# Fitting a minibinder to ribosomal silencing factor RsfS

A binder for this site on RsfS, a ribosomal silencing factor from Spirochaetota, must cover aromatic and aliphatic side chains that lie among charged and polar groups. Burying a nonpolar surface is generally favorable, but stripping water from its polar neighbors is costly unless they find new partners.

Target sequence: MAEKKLTKIEKQEIIKDACELAKLLDSKKGIDLVLLDVEKLTPIADVFLIVSSESFTHSKALEDYSMNLLEEKGYKRMNKANIFPENPWILLDYGPIIIHIFMKEARDYYELHKLWYDAEKIEF

Starting minibinder, 87 residues: SPSPVFVAFTLATPILRLGMKVIENGSEAAKKEIIKTLKENKKFLRKARKQKKKKKLVEVFVEMVRNMTGIEDDPEFNEVLDEILKD

Structure prediction before any mutation:
């Protein structure tokens, strides 16, 4: 059996869905949203979406928007939903698409800009 | 060498995927693999924690692992997490 490989068509659909998600979260006031093609950097996913939030309540809203969109499109969440309060780092693992939501105060502290140097940015 | 932020992204996702298997199925194999992965990266994570800019990232990572893997009351699991956070 051939090794599992992302076809051009499958990758195009993943990127299209990730761009739609990026546009949605931007419209919901996500801060400094970046969409990264990480296929060449890690076997874990194809796309990272990184966004900052204004508050813990805003983080939760961005998580809910992401869940609703991706689950409507047929993606299945592969990690437990975060239920502890005041989480400065929400991670949603939808397989080929990983979403990282950081409180804005944490973004510069974690040096998130260094990820952008190593990964291809996707315009949306 | 890869940035500490990128390493945390690569560790967090596979650990939390395994955590879902623990939560859904009570998988002892997944629990053992999580503990093994933490042990294999313990020295790196301890070094990163001692650096001013990376200390909080390691603490948030440990908090995620404690709360999102379904592993409860396992002394080996708790010990390795405590060792990562030890000053």
């Amino acid at each position: 059996m051939a090794e599992k490989k992302l076809t051009k068509i499958e990758k195009q659909e993943i990127i299209k869905d990730a761009c739609e998600l990026a546009k949605l979260l931007d419209s919901k006031k996500g801060i400094d949203l970046v969409l990264l093609d990480v296929e060449k950097l890690t076997p874990i996913a194809d796309v990272f979406l990184i966004v900052s939030s204004e508050s813990f309540t805003h983080s939760k809203a961005l998580e809910d928007y992401s869940m609703n969109l991706l689950e409507e499109k047929g993606y299945k969440r592969m990690n437990k939903a975060n239920i502890f309060p005041e989480n400065p780092w929400i991670l949603l693992d939808y397989g080929p698409i990983i979403i990282h939501i950081f409180m804005k105060e944490a973004r510069d502290y974690y040096e998130l800009h260094k990820l952008w140097y190593d990964a291809e940015k996707i315009e949306f | 060498s890869p940035s500490p932020v990128f390493v945390a992204f690569t560790l967090a996702t596979p650990i939390l995927r395994l955590g879902m298997k623990v939560i859904e199925n009570g998988s002892e194999a997944a629990k053992k693999e999580i503990i093994k992965t933490l042990k294999e990266n313990k020295k790196f994570l301890r070094k990163a924690r001692k650096q001013k800019k990376k200390k909080k990232l390691v603490e948030v990572f440990v908090e995620m692992v404690r709360n999102m893997t379904g592993i409860e009351d396992d002394p080996e699991f708790n010990e390795v997490l405590d060792e990562i956070l030890k000053d």

All structures and outcomes here come from computational prediction, with nothing measured in a laboratory. The binder meets the target mainly through helices 1 and 3. Each round mutates the reference, meaning the best design so far, and is compared with it.

## Round 1: L57M and M68H

Binder L57, in helix 3, rests against target W89 and Y110, while loop residue M68 contacts target N82 and F84. When L57M and M68H are introduced, predicted binding is weakened, and the starting design remains the reference.

M57 trades its partners for target F102, and H68 keeps only target F84. Lost packing may be responsible, though neither mutation is tested alone.

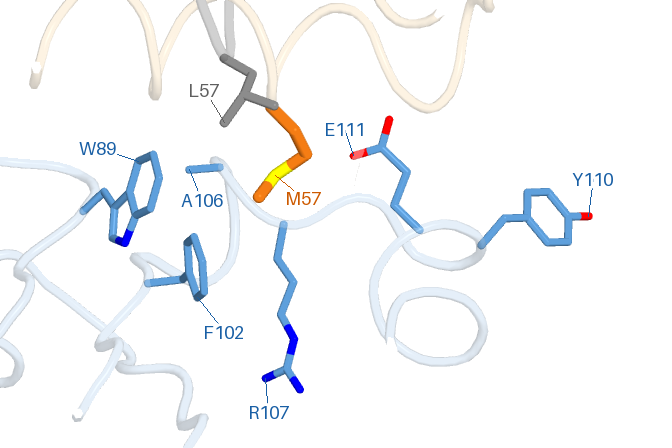
L57M near target W89, F102 and Y110, with the old side chain gray, the new one orange and target residues blue. Only one of the repeated predictions is pictured each time, with dashes for its possible hydrogen bonds; the description keeps to bonds found in a majority of the models.

## Round 2: T13I

Binder T13, in helix 1, lies against target I44 and D93. What T13I does, basically, is leave predicted binding as it was, so it is not kept.

Isoleucine reaches target I44, F48, L91 and I98. Other contacts disappear, including that of binder A12 with target W89, so gains and losses may cancel.

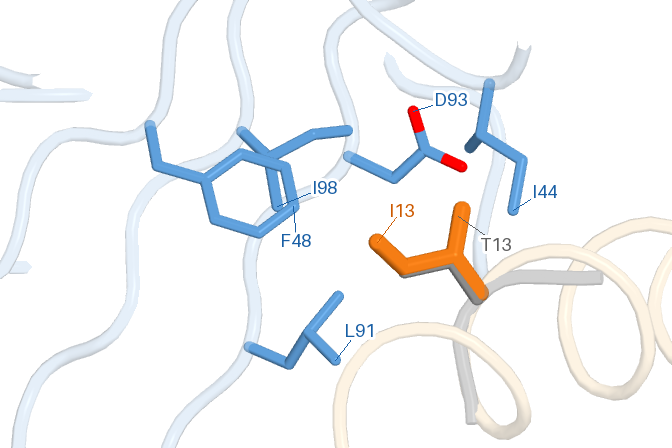
T13I among target I44, F48, L91, D93 and I98.

## Round 3: M68Q

Glutamine replaces binder M68, the loop residue beside target N82 and F84. The M68Q substitution enhances predicted affinity, and this design becomes the reference.

Q68 only grazes target N79, K80, N82 and N87, while binder F9 exchanges target F48 for L112. An amide plausibly suits this polar loop better than methionine does, although no specific new bond explains the gain.

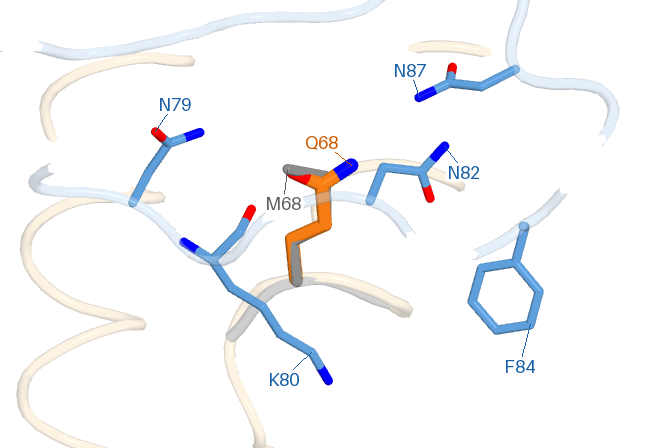
M68Q beside target N79, K80, N82, F84 and N87.

## Round 4: F9M and N67H

Binder F9, in helix 1, sits among target W89, H100, F102 and L112, and N67, in helix 3, touches target F84. Modelled binding after F9M and N67H is about the same, and the reference stands.

M9 contacts target F48, I50, H100 and F102, while H67 stays on target F84. A long, flexible hydrophobic side chain can apparently stand in for the ring.

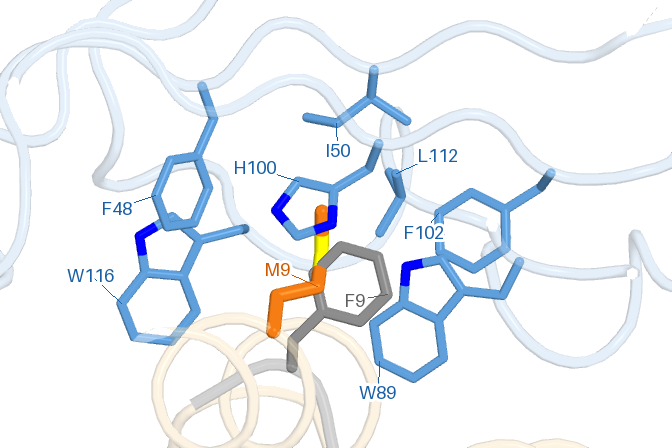
F9M among target F48, I50, W89, H100 and F102.

## Round 5: R17A and K54P

Binder R17, in helix 1, forms a salt bridge with target D93, hydrogen-bonds to the backbone of target I44 and leans on target M78. Loop residue K54 pairs with target E111. Swapped into the reference, R17A and K54P severely impair predicted binding and are discarded.

A17 scarcely reaches target M78 and D93, and P54 only brushes target E111. The lost salt bridges are a likely cause, though proline may also distort the loop.

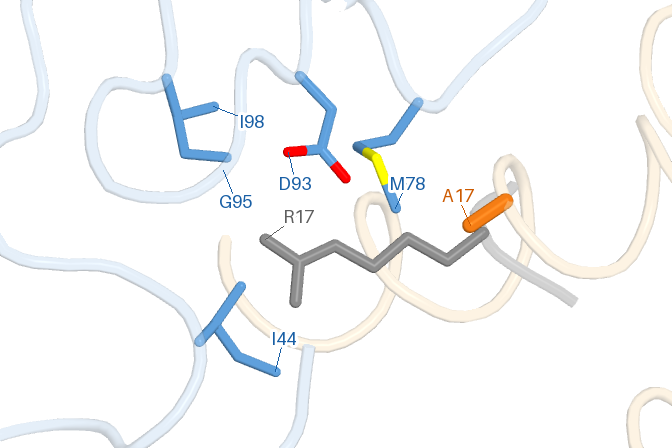
R17A near target I44, M78 and D93.

## Round 6: R17D

Aspartate replaces binder R17, the partner of target I44, M78 and D93. When R17D alone is introduced, predicted binding is greatly weakened, so arginine stays.

The variant cannot be placed reliably on the target. Aspartate is short, cannot donate arginine's hydrogen bond and would bring negative charge toward target D93, all of which probably contribute.

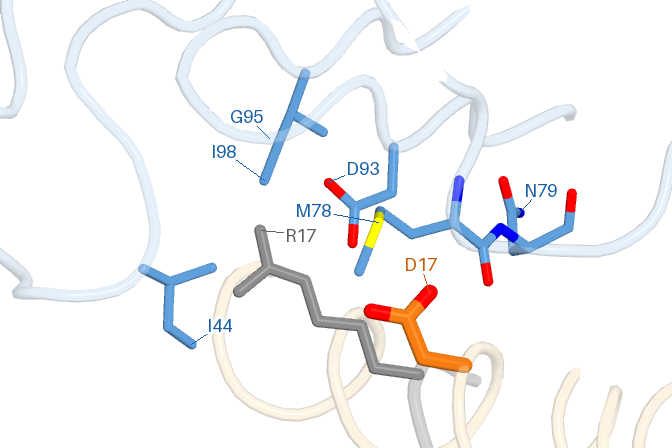
R17D with target I44, M78, D93 and G95.

## Round 7: V5W and M64A

Binder V5, in helix 1, touches target L115, and M64, in helix 3, touches target W89. The effect of V5W with M64A is to reduce predicted binding sharply, and neither is kept.

No dependable bound structure emerges. Tryptophan may crowd the interface, or alanine may leave a gap beside target W89, but the two effects cannot be separated.

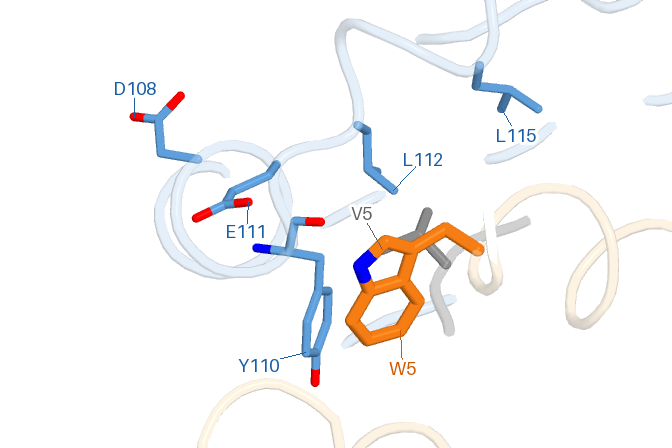
V5W near target Y110, L112 and L115.

## Round 8: R17E and M64L

These mutations alter binder R17, paired with target D93, and binder M64, resting on target W89. The double substitution greatly reduces computed affinity and is set aside.

The binding geometry is again uncertain. Glutamate is longer than aspartate but equally negative, so repulsion from target D93 is a reasonable inference. Leucine's share is unknown.

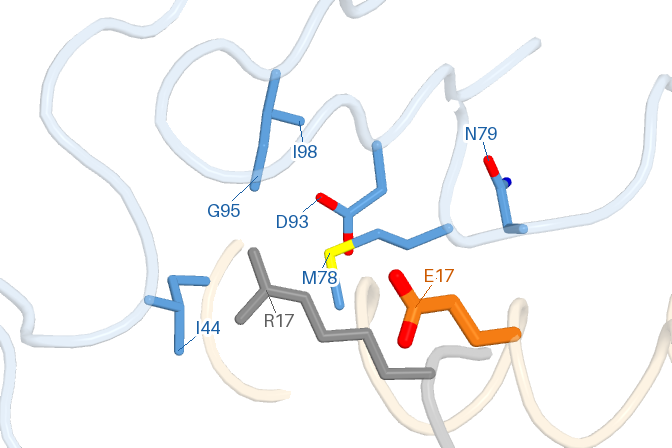
R17E with target I44, M78 and D93.

## Round 9: M20F and F61V

Binder M20, in helix 1, lies on target M78 and N79, while F61, in helix 3, just skims target W89. Predicted binding after M20F and F61V is much weaker, leaving the reference unchanged.

F20 keeps the same partners and V61 contacts target W89, so the contacts do not explain the loss. Shrinking F61 might disturb the binder's own packing.

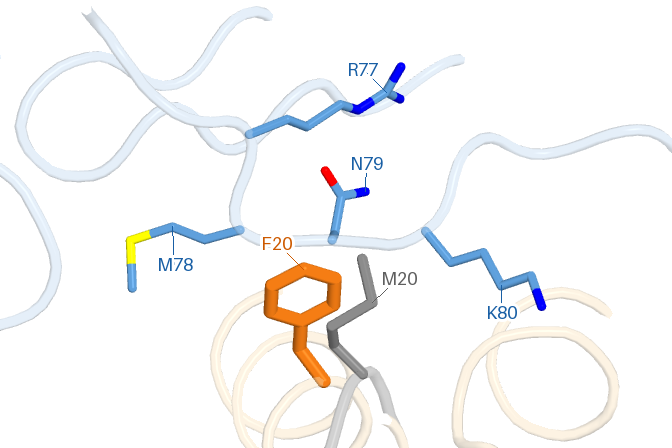
M20F beside target R77, M78, N79 and K80.

## Round 10: I23T and N67I

Binder I23, in helix 1, meets target K80, and N67 meets target F84. Swapped into the reference, I23T and N67I impair modelled binding and are dropped.

Both new residues retain those partners, leaving the cause unclear. Threonine may offer less nonpolar surface to the lysine's hydrocarbon stem.

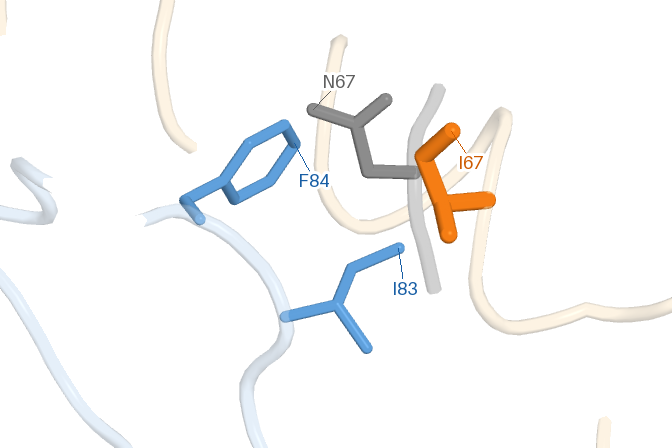
N67I next to target I83 and F84.

## Round 11: P2L, A12L, K54Q and V60D

Binder P2, in the N-terminal loop, has no lasting target contact. A12, in helix 1, touches target W89, K54 pairs with target E111, and V60, in helix 3, lies on target P88 and W89. When all four mutations are introduced, predicted binding is improved, and the variant becomes the reference.

L2 reaches target D118, L12 spans target W89 and L91, and Q54 hydrogen-bonds to target E111. D60 sits against target W89 and Y110, hydrogen-bonding to the tyrosine. Binder S3 also gains hydrogen bonding to target D118, and binder F6 reaches target V38. Broader packing and new polar bonds probably cooperate, but no single mutation can take the credit.

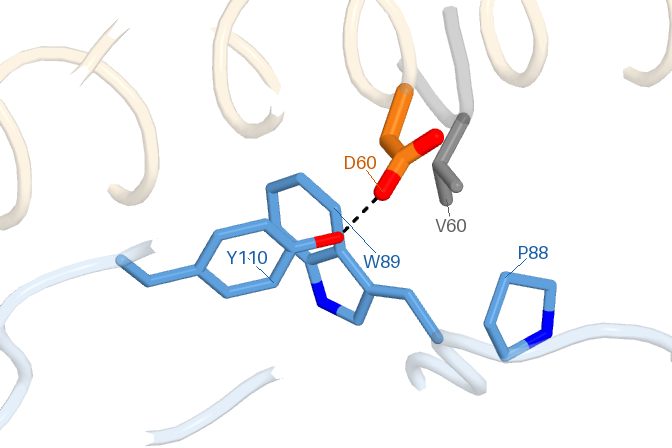
V60D beside target P88, W89 and Y110.

## Round 12: M20I and K53E

Binder M20 now contacts target N79 and K80, and loop residue K53 lies against target E111. What M20I and K53E do is reduce predicted binding steeply, so both are rejected.

I20 keeps the same neighbors, whereas E53 puts a negative charge close to target E111. Repulsion is a likely cause, although branching at position 20 may also cost something.

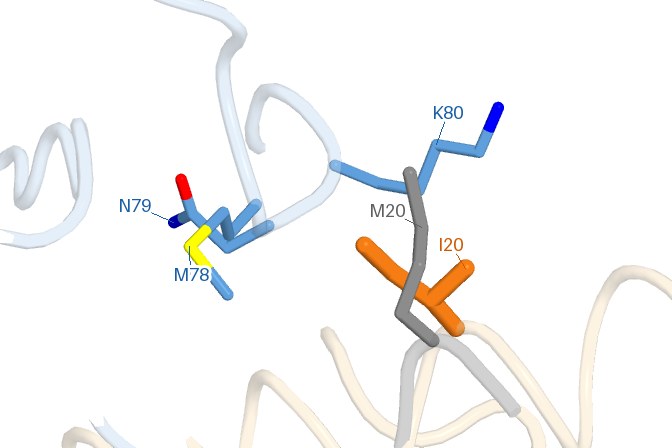
M20I near target M78, N79 and K80.

## Round 13: L2Q, K53Q, L57F and F61Q

Binder L2 touches target D118, K53 touches target E111, L57 rests on target W89 and Y110, and F61 grazes target W89. Together, the four substitutions greatly reduce predicted affinity, and the reference holds.

Q2 hydrogen-bonds to the backbone of target L41, and Q53 to target E111, which binder Q54 no longer bonds. F57 adds target L112, and Q61 contacts target W89. However, binder F6 loses target D118 and binder F9 loses target I50. Disturbed packing, perhaps also within the binder around position 61, may outweigh the new bonds.

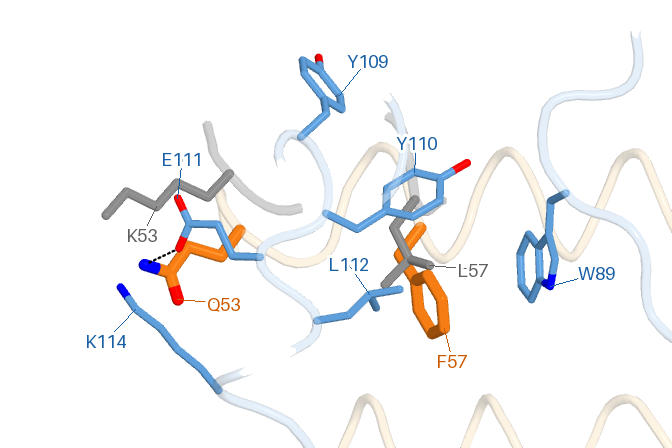
L57F and K53Q with target W89, Y110, E111 and L112.

## Round 14: F6L, R17Y, K56R and L57R

Binder F6, in helix 1, contacts target V38, L41, F48, L115 and D118, and R17 pairs with target D93. In helix 3, K56 lies on target Y109 and Y110, and L57 on target W89 and Y110. Computed binding after these four mutations is far weaker, and none is retained.

The modelled complex is too uncertain to assign contacts. Tyrosine cannot form the salt bridge, and R57 would bring charge into a hydrophobic contact, so several causes are plausible.

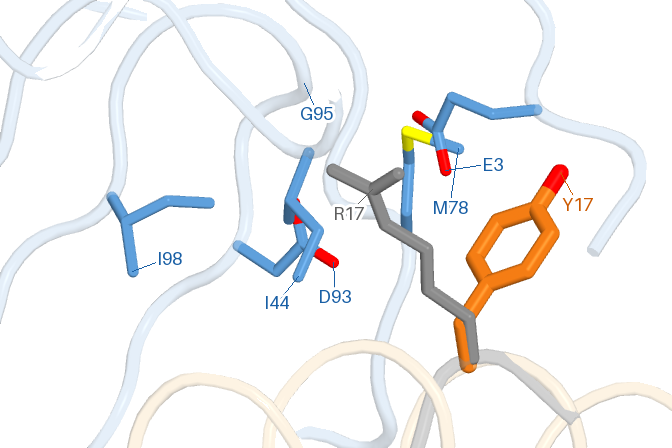
R17Y, with the variant laid onto the earlier design's pose, near target I44, M78 and D93.

## Round 15: P14I and E40D

Binder P14, in helix 1, touches target I44, while E40, in helix 2, makes no consistent target contact. Swapped into the reference, P14I and E40D boost predicted binding, and both are carried forward.

I14 still touches target I44, and D40 still lacks a partner. Binder L2 gains target L41, while binder T10 loses target T42 and F48. These shifts offer no clear explanation. Replacing proline may regularize helix 1 by restoring a backbone hydrogen-bond donor, but a contribution from E40D cannot be excluded.

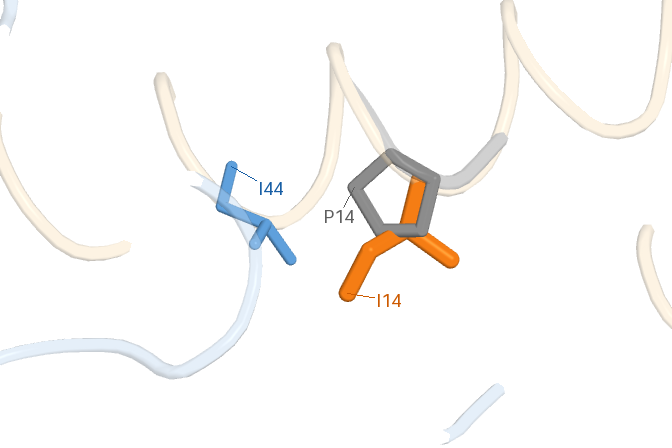
P14I beside target I44.

## Round 16: F9I, L18R, L57F and Q68N

Binder F9 now nestles among target F48, I50, W89, H100, F102, L112 and L115, while L18, also in helix 1, has no stable target partner. L57 contacts target W89 and Y110, and Q68 brushes target K80, N82 and N87. When the four mutations are introduced, predicted binding is greatly weakened, and the reference stays.

I9 retains only target F48, W89 and L115, suggesting that it underfills the pocket. The other mutated positions change their contacts little, although R18 or F57 could strain the binder's fold.

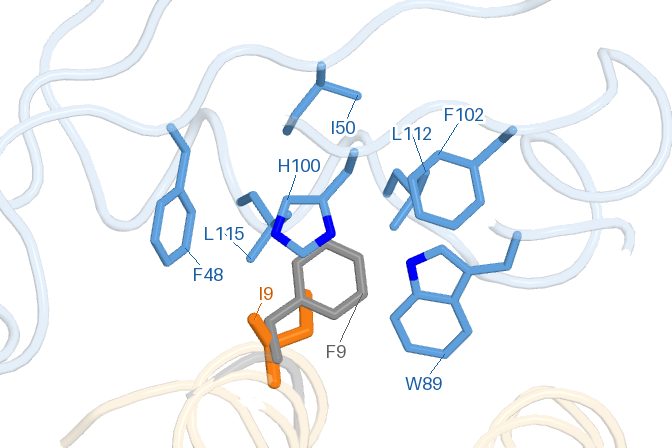
F9I among target F48, I50, W89, H100, F102, L112 and L115.

## Round 17: A8Q and T37I

Neither binder A8, in helix 1, nor binder T37, in helix 2, touches the target persistently. The effect of A8Q with T37I is to reduce predicted binding drastically, and both are discarded.

With no reliable placement on the target, contacts cannot explain the result. Larger side chains may disrupt the packing of the helices or obstruct their approach to the target.

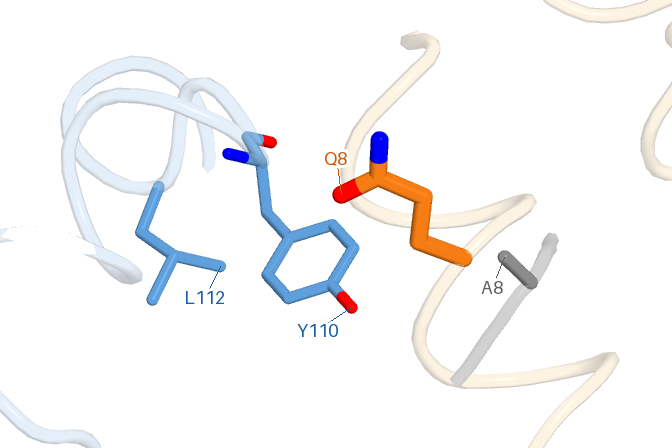
A8Q near target Y110 and L112.

## The resulting design

The best design is the one from round 15, which is predicted to bind far better than the start. It carries P2L, A12L, P14I, E40D, K54Q, V60D and M68Q.

Final sequence: SLSPVFVAFTLLTIILRLGMKVIENGSEAAKKEIIKTLKDNKKFLRKARKQKKQKKLVEDFVEMVRNQTGIEDDPEFNEVLDEILKD

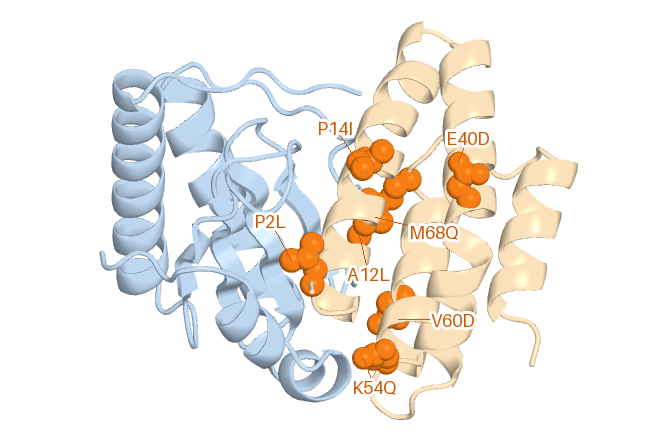
The final complex, with the target pale blue, the binder pale orange and side chains that differ from the start as orange spheres.

## What this target wants from a binder

The predictions favor a hydrophobic face on helix 1. Binder F6 covers the patch around target V38 and F48, L12 meets target W89 and L91, and I14 meets target I44. F9 fills the pocket lined by target H100 and F102, where methionine also appears acceptable. Beside this face, position 17 calls for arginine to pair with target D93, and every variant lacking it fares far worse.

On helix 3, the favored arrangement places aliphatic L57 and flexible M64 against target W89, with D60 hydrogen-bonding to target Y110. At the edges, binder L2 and S3 engage target D118, M20 and I23 lie along the target loop around K80, and glutamine is preferred to methionine at position 68.

The predictions argue against acidic residues facing target D93 or E111. More tentatively, because these mutations come in groups, they disfavor isoleucine at binder position 9, added bulk at positions 5 and 8, and replacement of binder M20, L57, F61 or M64.